# Tuning a minibinder against HypA

A glutamate sits in a loop just past a β-strand of the hydrogenase maturation factor HypA from Actinomycetes, and the starting 63-residue minibinder surrounds it with arginines and tyrosines. The binder's first strand pairs with that target strand, while its C-terminal loop reaches toward a neighboring helix. All structures and outcomes here are computed, with no binding measurements behind them.

Target sequence: MAITQSVVDAVCEHAAGRTVYRVVLEVGALCAVVPDAMDFCFELATEGTVAQGALLDIHTVAARARCRCCDSEFEVAGFILLCPCGSADVEITAGRELRIRSMEVSEQCAPPADAKAMDPR

Starting binder: NDRRRIIFEFDDDGDLVVRVRGDENAEAYADYDEDDDRYRARVYYPDTGREEEYDVPFSRISL

A model of the two together, with the target as the first chain:
């Protein structure tokens, strides 16, 4: 939930009061994000915001690391940070991303939140 | 209103690209402001001569 809330907070900030229709999110494989769980949390966390009802597309970025022992670069399998040479002395070079790749928003700002009291239907 | 939508995308170089959906004549561009660590987007509508500036606080830094 905390990661999803941070994403929603950023989405709403970047929207600058505009309705959000679609968000493409880049998530590194090492972030331990389950896409179906994030979809659910996103729907809940966006209720009452300009991002309510927005489509969330999650793009996973493969994990990569560099061995400090042999200097080779390799793709990380699962969460096992082990170089094919046998060393665990590795530096993660990709797979921890959490960023907004794109957003589709309205041209005009959304009505204020309390506008719902003026038009309850 | 669903007729016109603004699409903010980061290209492969990490720069913000702005597009307008629903108005094929609109011209959009974005500039990065390093002092504020955010982008400012502008859309020009040649039919009316109107230019709109959108304050889009996207950072080049990841979330």
């Amino acid at each position: 939930m905390a990661i999803t809330q941070s994403v929603v907070d950023a989405v709403c900030e970047h929207a600058a009061g505009r309705t959000v229709y679609r968000v493409v999110l880049e998530v590194g494989a090492l972030c331990a994000v389950v896409p179906d769980a994030m979809d659910f949390c996103f729907e809940l966390a966006t209720e009452g915001t300009v991002a309510q009802g927005a489509l969330l597309d999650i793009h996973t970025v493969a994990a990569r690391a560099r061995c400090r022992c042999c200097d080779s670069e390799f793709e990380v399998a699962g969460f096992i940070l082990l170089c094919p040479c046998g060393s665990a002395d590795v530096e993660i070079t990709a797979g921890r991303e959490l960023r907004i790749r794109s957003m589709e928003v309205s041209e005009q700002c959304a009505p204020p939140a309390d506008a719902k009291a003026m038009d309850p239907r | 209103n669903d007729r016109r939508r603004i699409i903010f995308e980061f290209d492969d170089d990490g720069d913000l690209v702005v597009r307008v959906r629903g108005d094929e004549n609109a011209e959009a561009y974005a500039d990065y402001d390093e002092d504020d660590d955010r982008y400012r987007a502008r859309v020009y509508y040649p039919d009316t001569g109107r230019e709109e500036e959108y304050d889009v606080p996207f950072s080049r830094i990841s979330l």

Substitutions are always in the binder. Each step is compared with the parent, meaning the best design so far.

## The loop beside the target helix

Step 1 is F58P, predicted to be a large improvement on the parent. In the binder's C-terminal loop, F58 lies against target H14 and M103, whereas proline keeps only H14. Its neighbors now engage that histidine too, with hydrogen bonds from binder D55 and the V56 backbone, although a few contacts with target S102 and E107 go. Proline restricts the backbone, so it plausibly sets the loop in a shape that suits the helix. F58P is carried forward.

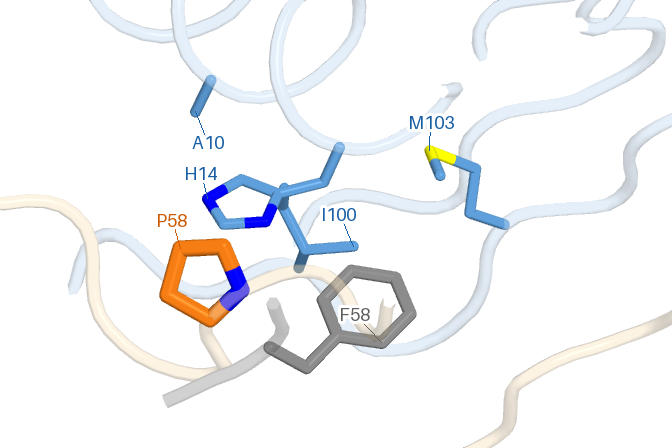
F58P with target A10, H14, I100 and M103, showing the old side chain in gray, the new one in orange and target residues in blue. Throughout, dashed lines are the polar contacts of just the one model drawn; the text goes by what most predictions agree on, which may be fewer bonds.

## The paired strand and its flanking loops

If D2P, R5H, I6L and R60E are tested together, as in step 2, they should come out far behind the parent. The variant has no reliable docked position, so only the old contacts offer clues. On the binder's first strand, R5 rests on target Y21 and forms a salt bridge with target E104. A shorter, mostly neutral histidine would struggle to do both, but the loss cannot be assigned to one substitution.

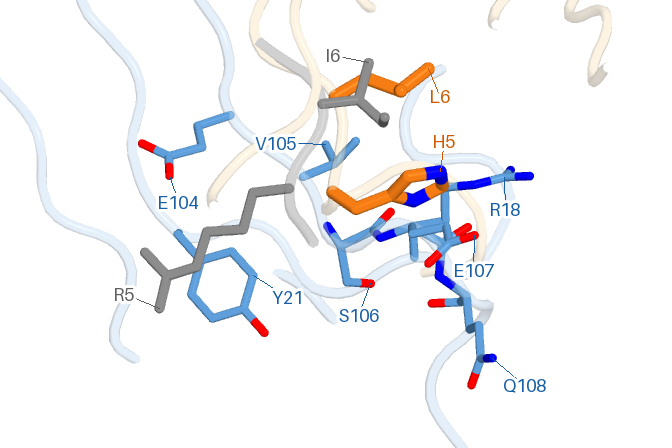
R5H and I6L laid onto the parent's pose, near target R18, Y21, E104, V105 and E107.

For step 3 (R5W, I6Y, S59E, R60W), the affinity prediction is a steep decline from the parent. Again, no convincing complex emerges. Bulky aromatics replace binder R5 and I6, the latter a backbone partner of target V105. In the loop, glutamate replaces the small S59, whose backbone pairs with target I100. Crowding at either site could be responsible.

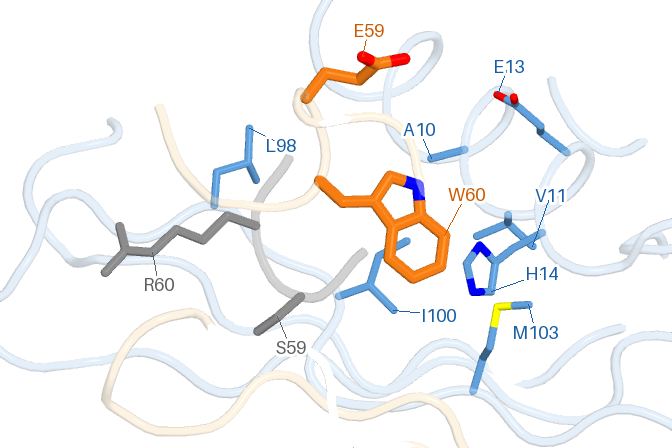
R60W and S59E, with target residues including A10, E13, H14, L98 and I100.

Step 4 combines R5L, I6M, E9N and D55N, and predicted affinity is diminished versus the parent. Binder L5 still touches target Y21 but cannot form the salt bridge to E104, which also loses binder R21. Binder N55 lets go of target H14. Meanwhile, M6 keeps its backbone bond and adds packing against target R18 and E107, and position 9 stays peripheral. The lost polar contacts may outweigh the gains, and the parent stays.

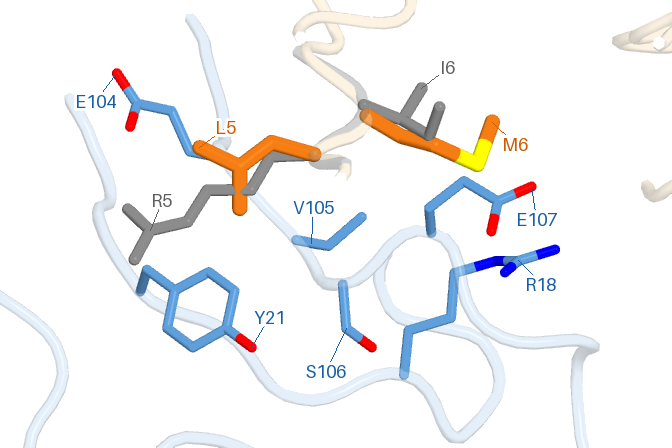
I6M and R5L beside target R18, Y21, E104, V105 and E107.

With S59A as its only substitution, the binder of step 5 is expected to track the parent closely. Alanine preserves the backbone hydrogen bond to target I100, and binder P57 gains a contact with the same residue. The serine hydroxyl therefore looks dispensable. With no clear gain, the parent keeps serine.

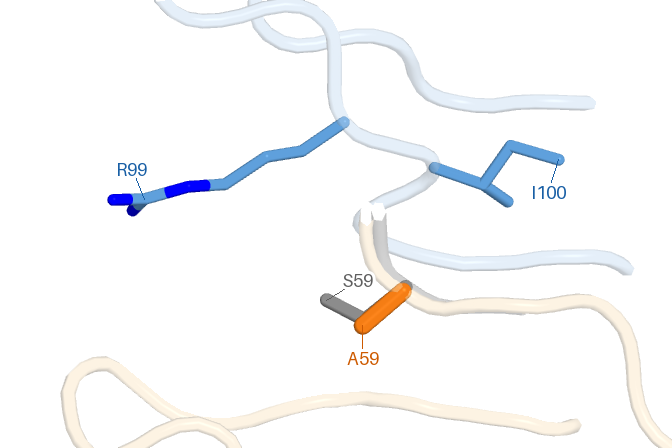
S59A next to target R99 and I100.

In the F8V, F10S, D12Y, E53D variant of step 6, the modelled hold on the target is much weaker. No dependable binding mode is found. In the parent, F8 and F10 pair by backbone with target M103 and R101, F8 packs against target M103 and V105, and D12 makes a salt bridge with target R101. Binder E53 only grazes the target. Losing both rings and the charge may undermine the paired strand or the binder's own fold.

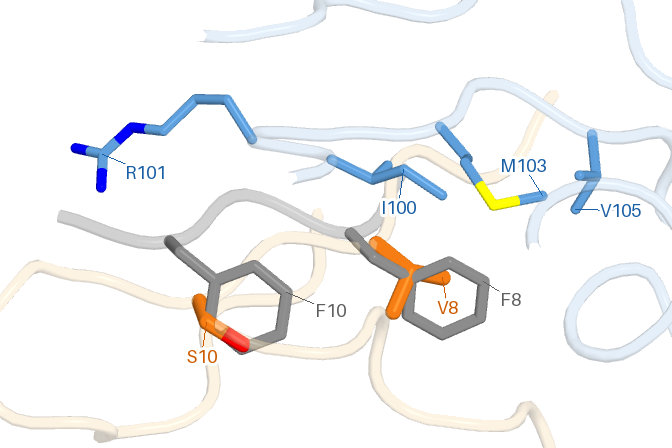
F8V and F10S opposite target I100, R101, M103 and V105.

Step 7 brings R4W, P57S, S59Y and L63P, a large predicted regression from the parent. The binder shifts on the target. W4 still leans on target E107 but loses the arginine's salt bridge and backbone bond. In the C-terminal loop, S57 trades packing on target H14 and M103 for a backbone bond to target R18, Y59 no longer pairs with target I100, and P63 leaves target I3 and L98. Both ends of the interface are disturbed, so the blame cannot be divided.

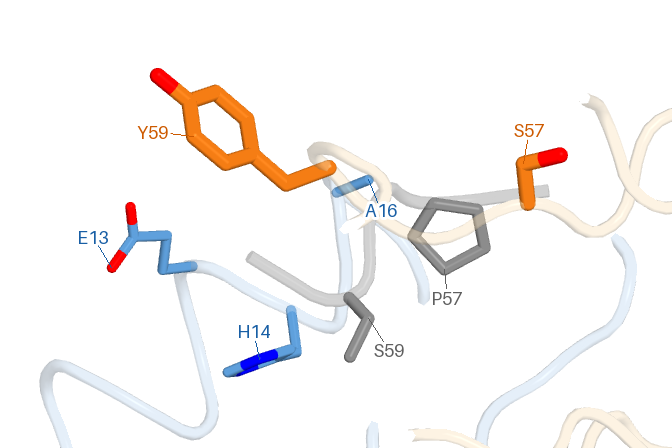
S59Y and P57S near target E13, H14 and A16, with the old binder laid onto the new pose.

Step 8 tests R5F, I6G, E52Y and D55R, which should finish far behind the parent. This variant cannot be placed on the target with confidence. It removes the binder side chains that bond to target E104 and H14, while E52 has little contact to lose. Glycine is also a poor strand former, so it may loosen the pairing with target V105.

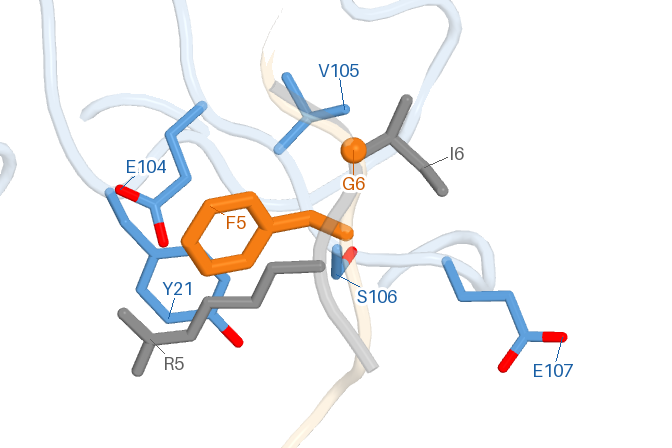
R5F and I6G laid onto the parent's pose, beside target Y21 and E104 through E107.

The computed affinity for step 9 (I7K, F10Q) shows a sharp decline from the parent. There is no trustworthy pose to inspect. In the parent, I7 lies against target E104 and F10 makes backbone hydrogen bonds with target R101. Lysine beside a glutamate looks attractive, but both substitutions replace hydrophobic residues that favor strands. Those side chains may be what holds the backbone in position to pair.

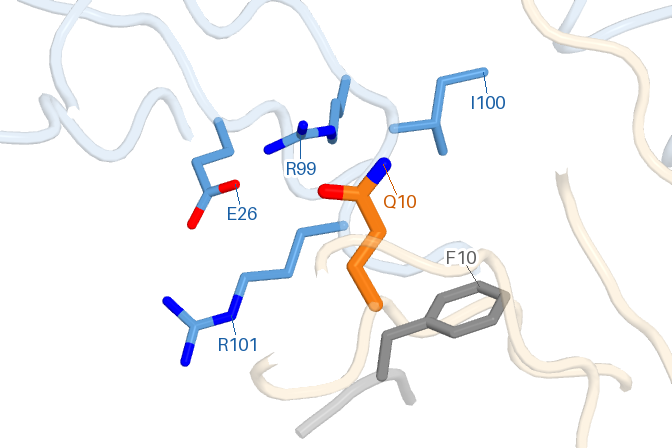
F10Q among target E26, R99, I100 and R101.

## The two ends of the target strand

With E9Y, S59I, R60Y and S62Q in step 10, predicted affinity is greatly diminished versus the parent. Binder Y9 gains packing on target S102, but I59 loses the backbone bond to target I100, and D55 comes away from target H14. Binder Y60 only brushes target R99, and Q62 makes no lasting contact. Glutamate, tyrosine and isoleucine at 59 have now all appeared in much poorer variants, while alanine is tolerated. That suggests a need for a small residue, though none of the larger ones is tested alone.

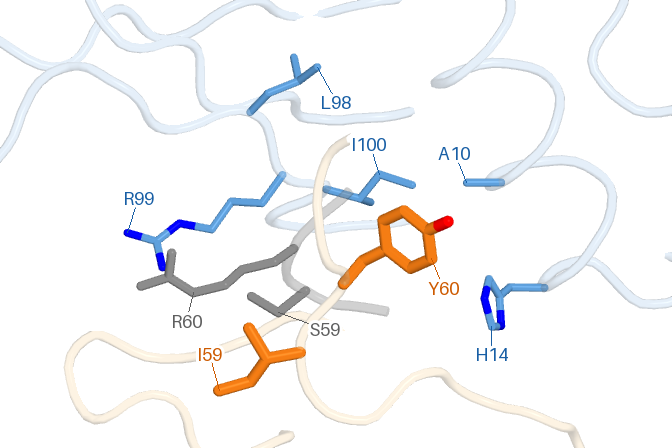
R60Y and S59I with target A10, H14, L98, R99 and I100.

As long as R4E and F10Y are both included, the binder of step 11 is expected to underperform the parent. Binder E4 retains its backbone bond and packing with target E107, but a salt bridge becomes a meeting of two negative charges. Y10 still pairs with target R101, though it loses an additional hydrogen bond there. Repulsion is the simplest explanation, with a possible contribution from the tyrosine. Neither substitution is kept.

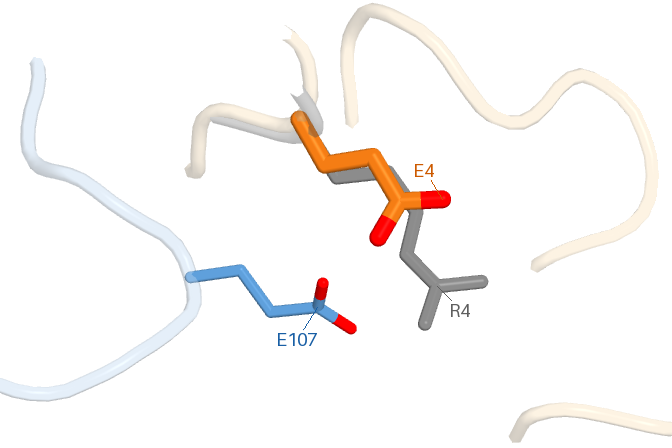
R4E beside target E107.

In step 12's I6L, L63Q variant, the binder's predicted hold on the target is stronger. L6 maintains the backbone bond to target V105 and adds packing against target V105 and E107. At the binder's tip, Q63 only skims target I3 and L98, where leucine was packed. A better fit at position 6 is a reasonable guess, although the pair is not separated. Binder R38 also gains a salt bridge with target E13, and D55 loses target H14, so that contact appears optional. Both substitutions are carried forward, which shows that I6L's presence in step 2 was no reason to discard it.

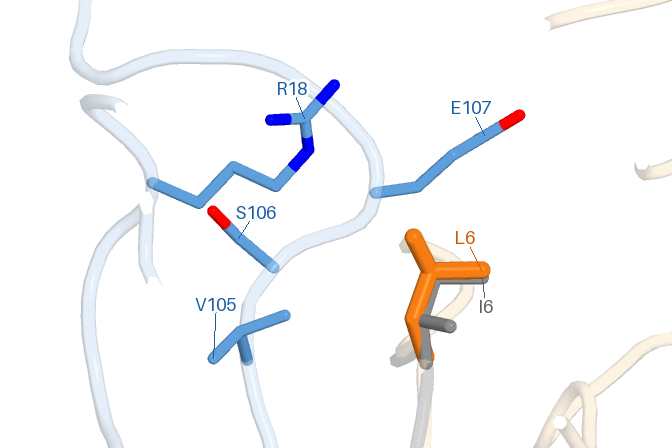
I6L with target R18, V105, S106 and E107.

Step 13 introduces E52L, Y54L, S59A and R60E, a predicted improvement on the parent. Binder R60 hardly engages target R99, which shares its charge, whereas E60 packs against it and forms a salt bridge. A59 keeps the backbone pairing with target I100, and the leucines on the binder's fifth strand make only glancing contacts with target E107 and R18. The charge reversal is the likeliest contributor, given that S59A alone was neutral earlier, but it is not isolated. All four pass into the new parent.

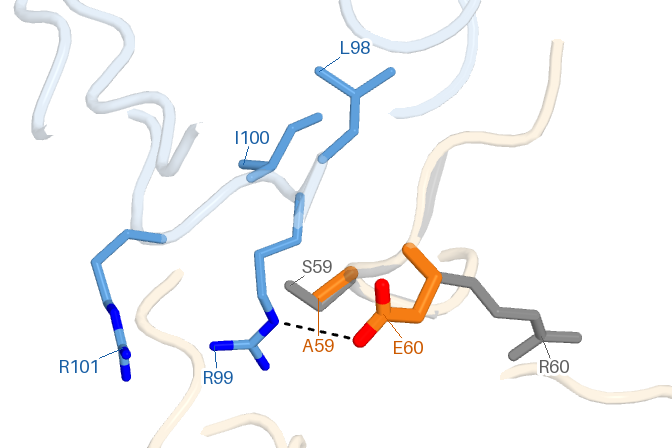
S59A and R60E along target L98, R99, I100 and R101.

## Side chains around target E107 and R99

If Y45F is tested, as in step 14, it should come out about level with the parent. Removing the hydroxyl from this residue on the binder's fourth strand removes a hydrogen bond to target E107, while the ring stays packed against it. The bond seems to add little, perhaps because water or nearby binder arginines can satisfy the glutamate. Tyrosine stays.

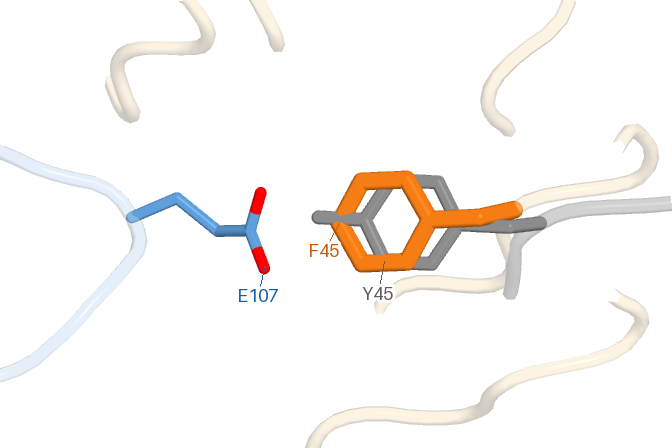
Y45F next to target E107.

For step 15 (D2Q, L52I), computed affinity shows no real departure from the parent. Binder position 2 loses a faint contact with target Q108, and I52 settles more closely against target E107 than leucine does. Both look like small adjustments at the rim of the interface, and neither is adopted.

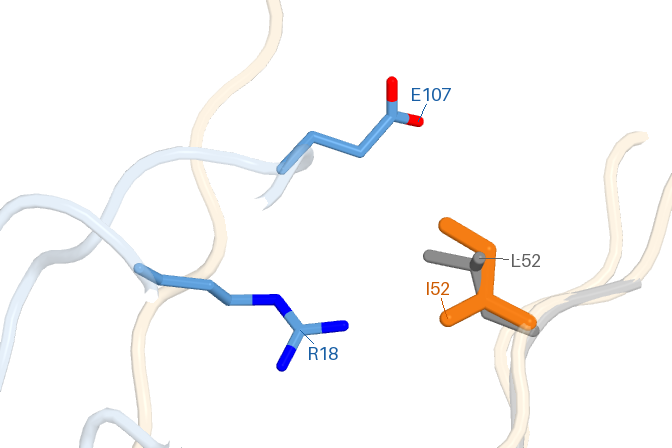
L52I near target R18 and E107.

Step 16 pairs R50L with E60K, and expected affinity is diminished versus the parent. The salt bridges from binder R50 to target E107 and from binder E60 to target R99 both disappear. Lysine ends up only brushing target A10, and the backbone bonds from binder R4 and D11 are lost as well. Repulsion from target R99 may displace the loop, though the leucine could also matter. The parent is retained.

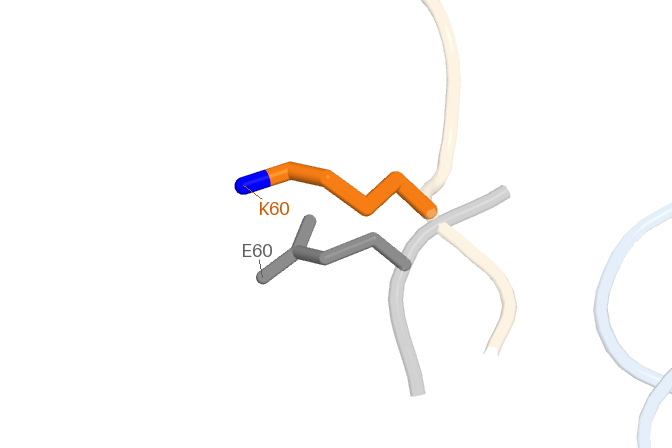
E60K, with the old binder laid onto the new pose.

With R50H and E60Y included, the binder of step 17 is predicted to track the parent closely. The same salt bridges vanish, as H50 has no stable target contact and Y60 only grazes target L98 and R99. Their loss alone is therefore unlikely to explain step 16. Avoiding a positive charge at binder position 60 may matter more than forming the bridge, a reading that also fits step 13. The parent is unchanged.

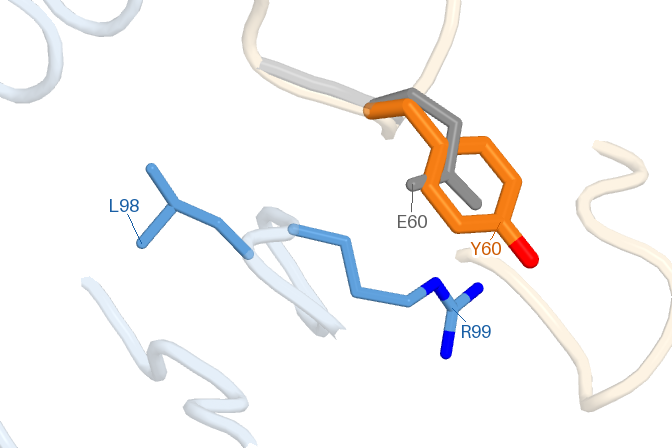
E60Y beside target L98 and R99.

## The whole interface

The best design is the one from step 13, predicted to bind far better than the start. It carries I6L, E52L, Y54L, F58P, S59A, R60E and L63Q.

Final binder: NDRRRLIFEFDDDGDLVVRVRGDENAEAYADYDEDDDRYRARVYYPDTGRELELDVPPAEISQ

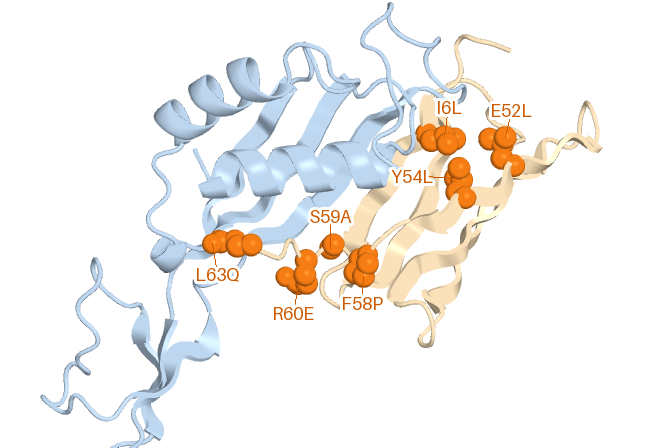
The final complex, with the target in pale blue, the binder in pale orange and side chains that differ from the start as orange spheres.

The predictions favor a binder that follows the target backbone from L98 to E107. Binder R4, L6, F8 and F10 pair with target E107, V105, M103 and R101, and binder A59 and I61 continue along target I100 and L98. The preferred first strand has leucine at 6, isoleucine at 7 and phenylalanines at 8 and 10. Complementary charges flank them, with binder R4 and R5 meeting target E107 and E104, and binder D12 meeting target R101.

In the C-terminal loop, proline at 58 beside target H14 has the clearest support. The models also favor serine or alanine at 59 and glutamate at 60, where tyrosine can be tolerated. Binder I61, never varied, sits between the target's helix and strand. The hydroxyl of binder Y45 and the salt bridge from R50 appear optional.

The changes to avoid are an acid at 4, loss of arginine at 5, glycine or polar replacements for the first strand's hydrophobic residues, bulk at 59 and a positive charge at 60. These warnings come from combined substitutions, so each is an inference about what the predictions disfavor.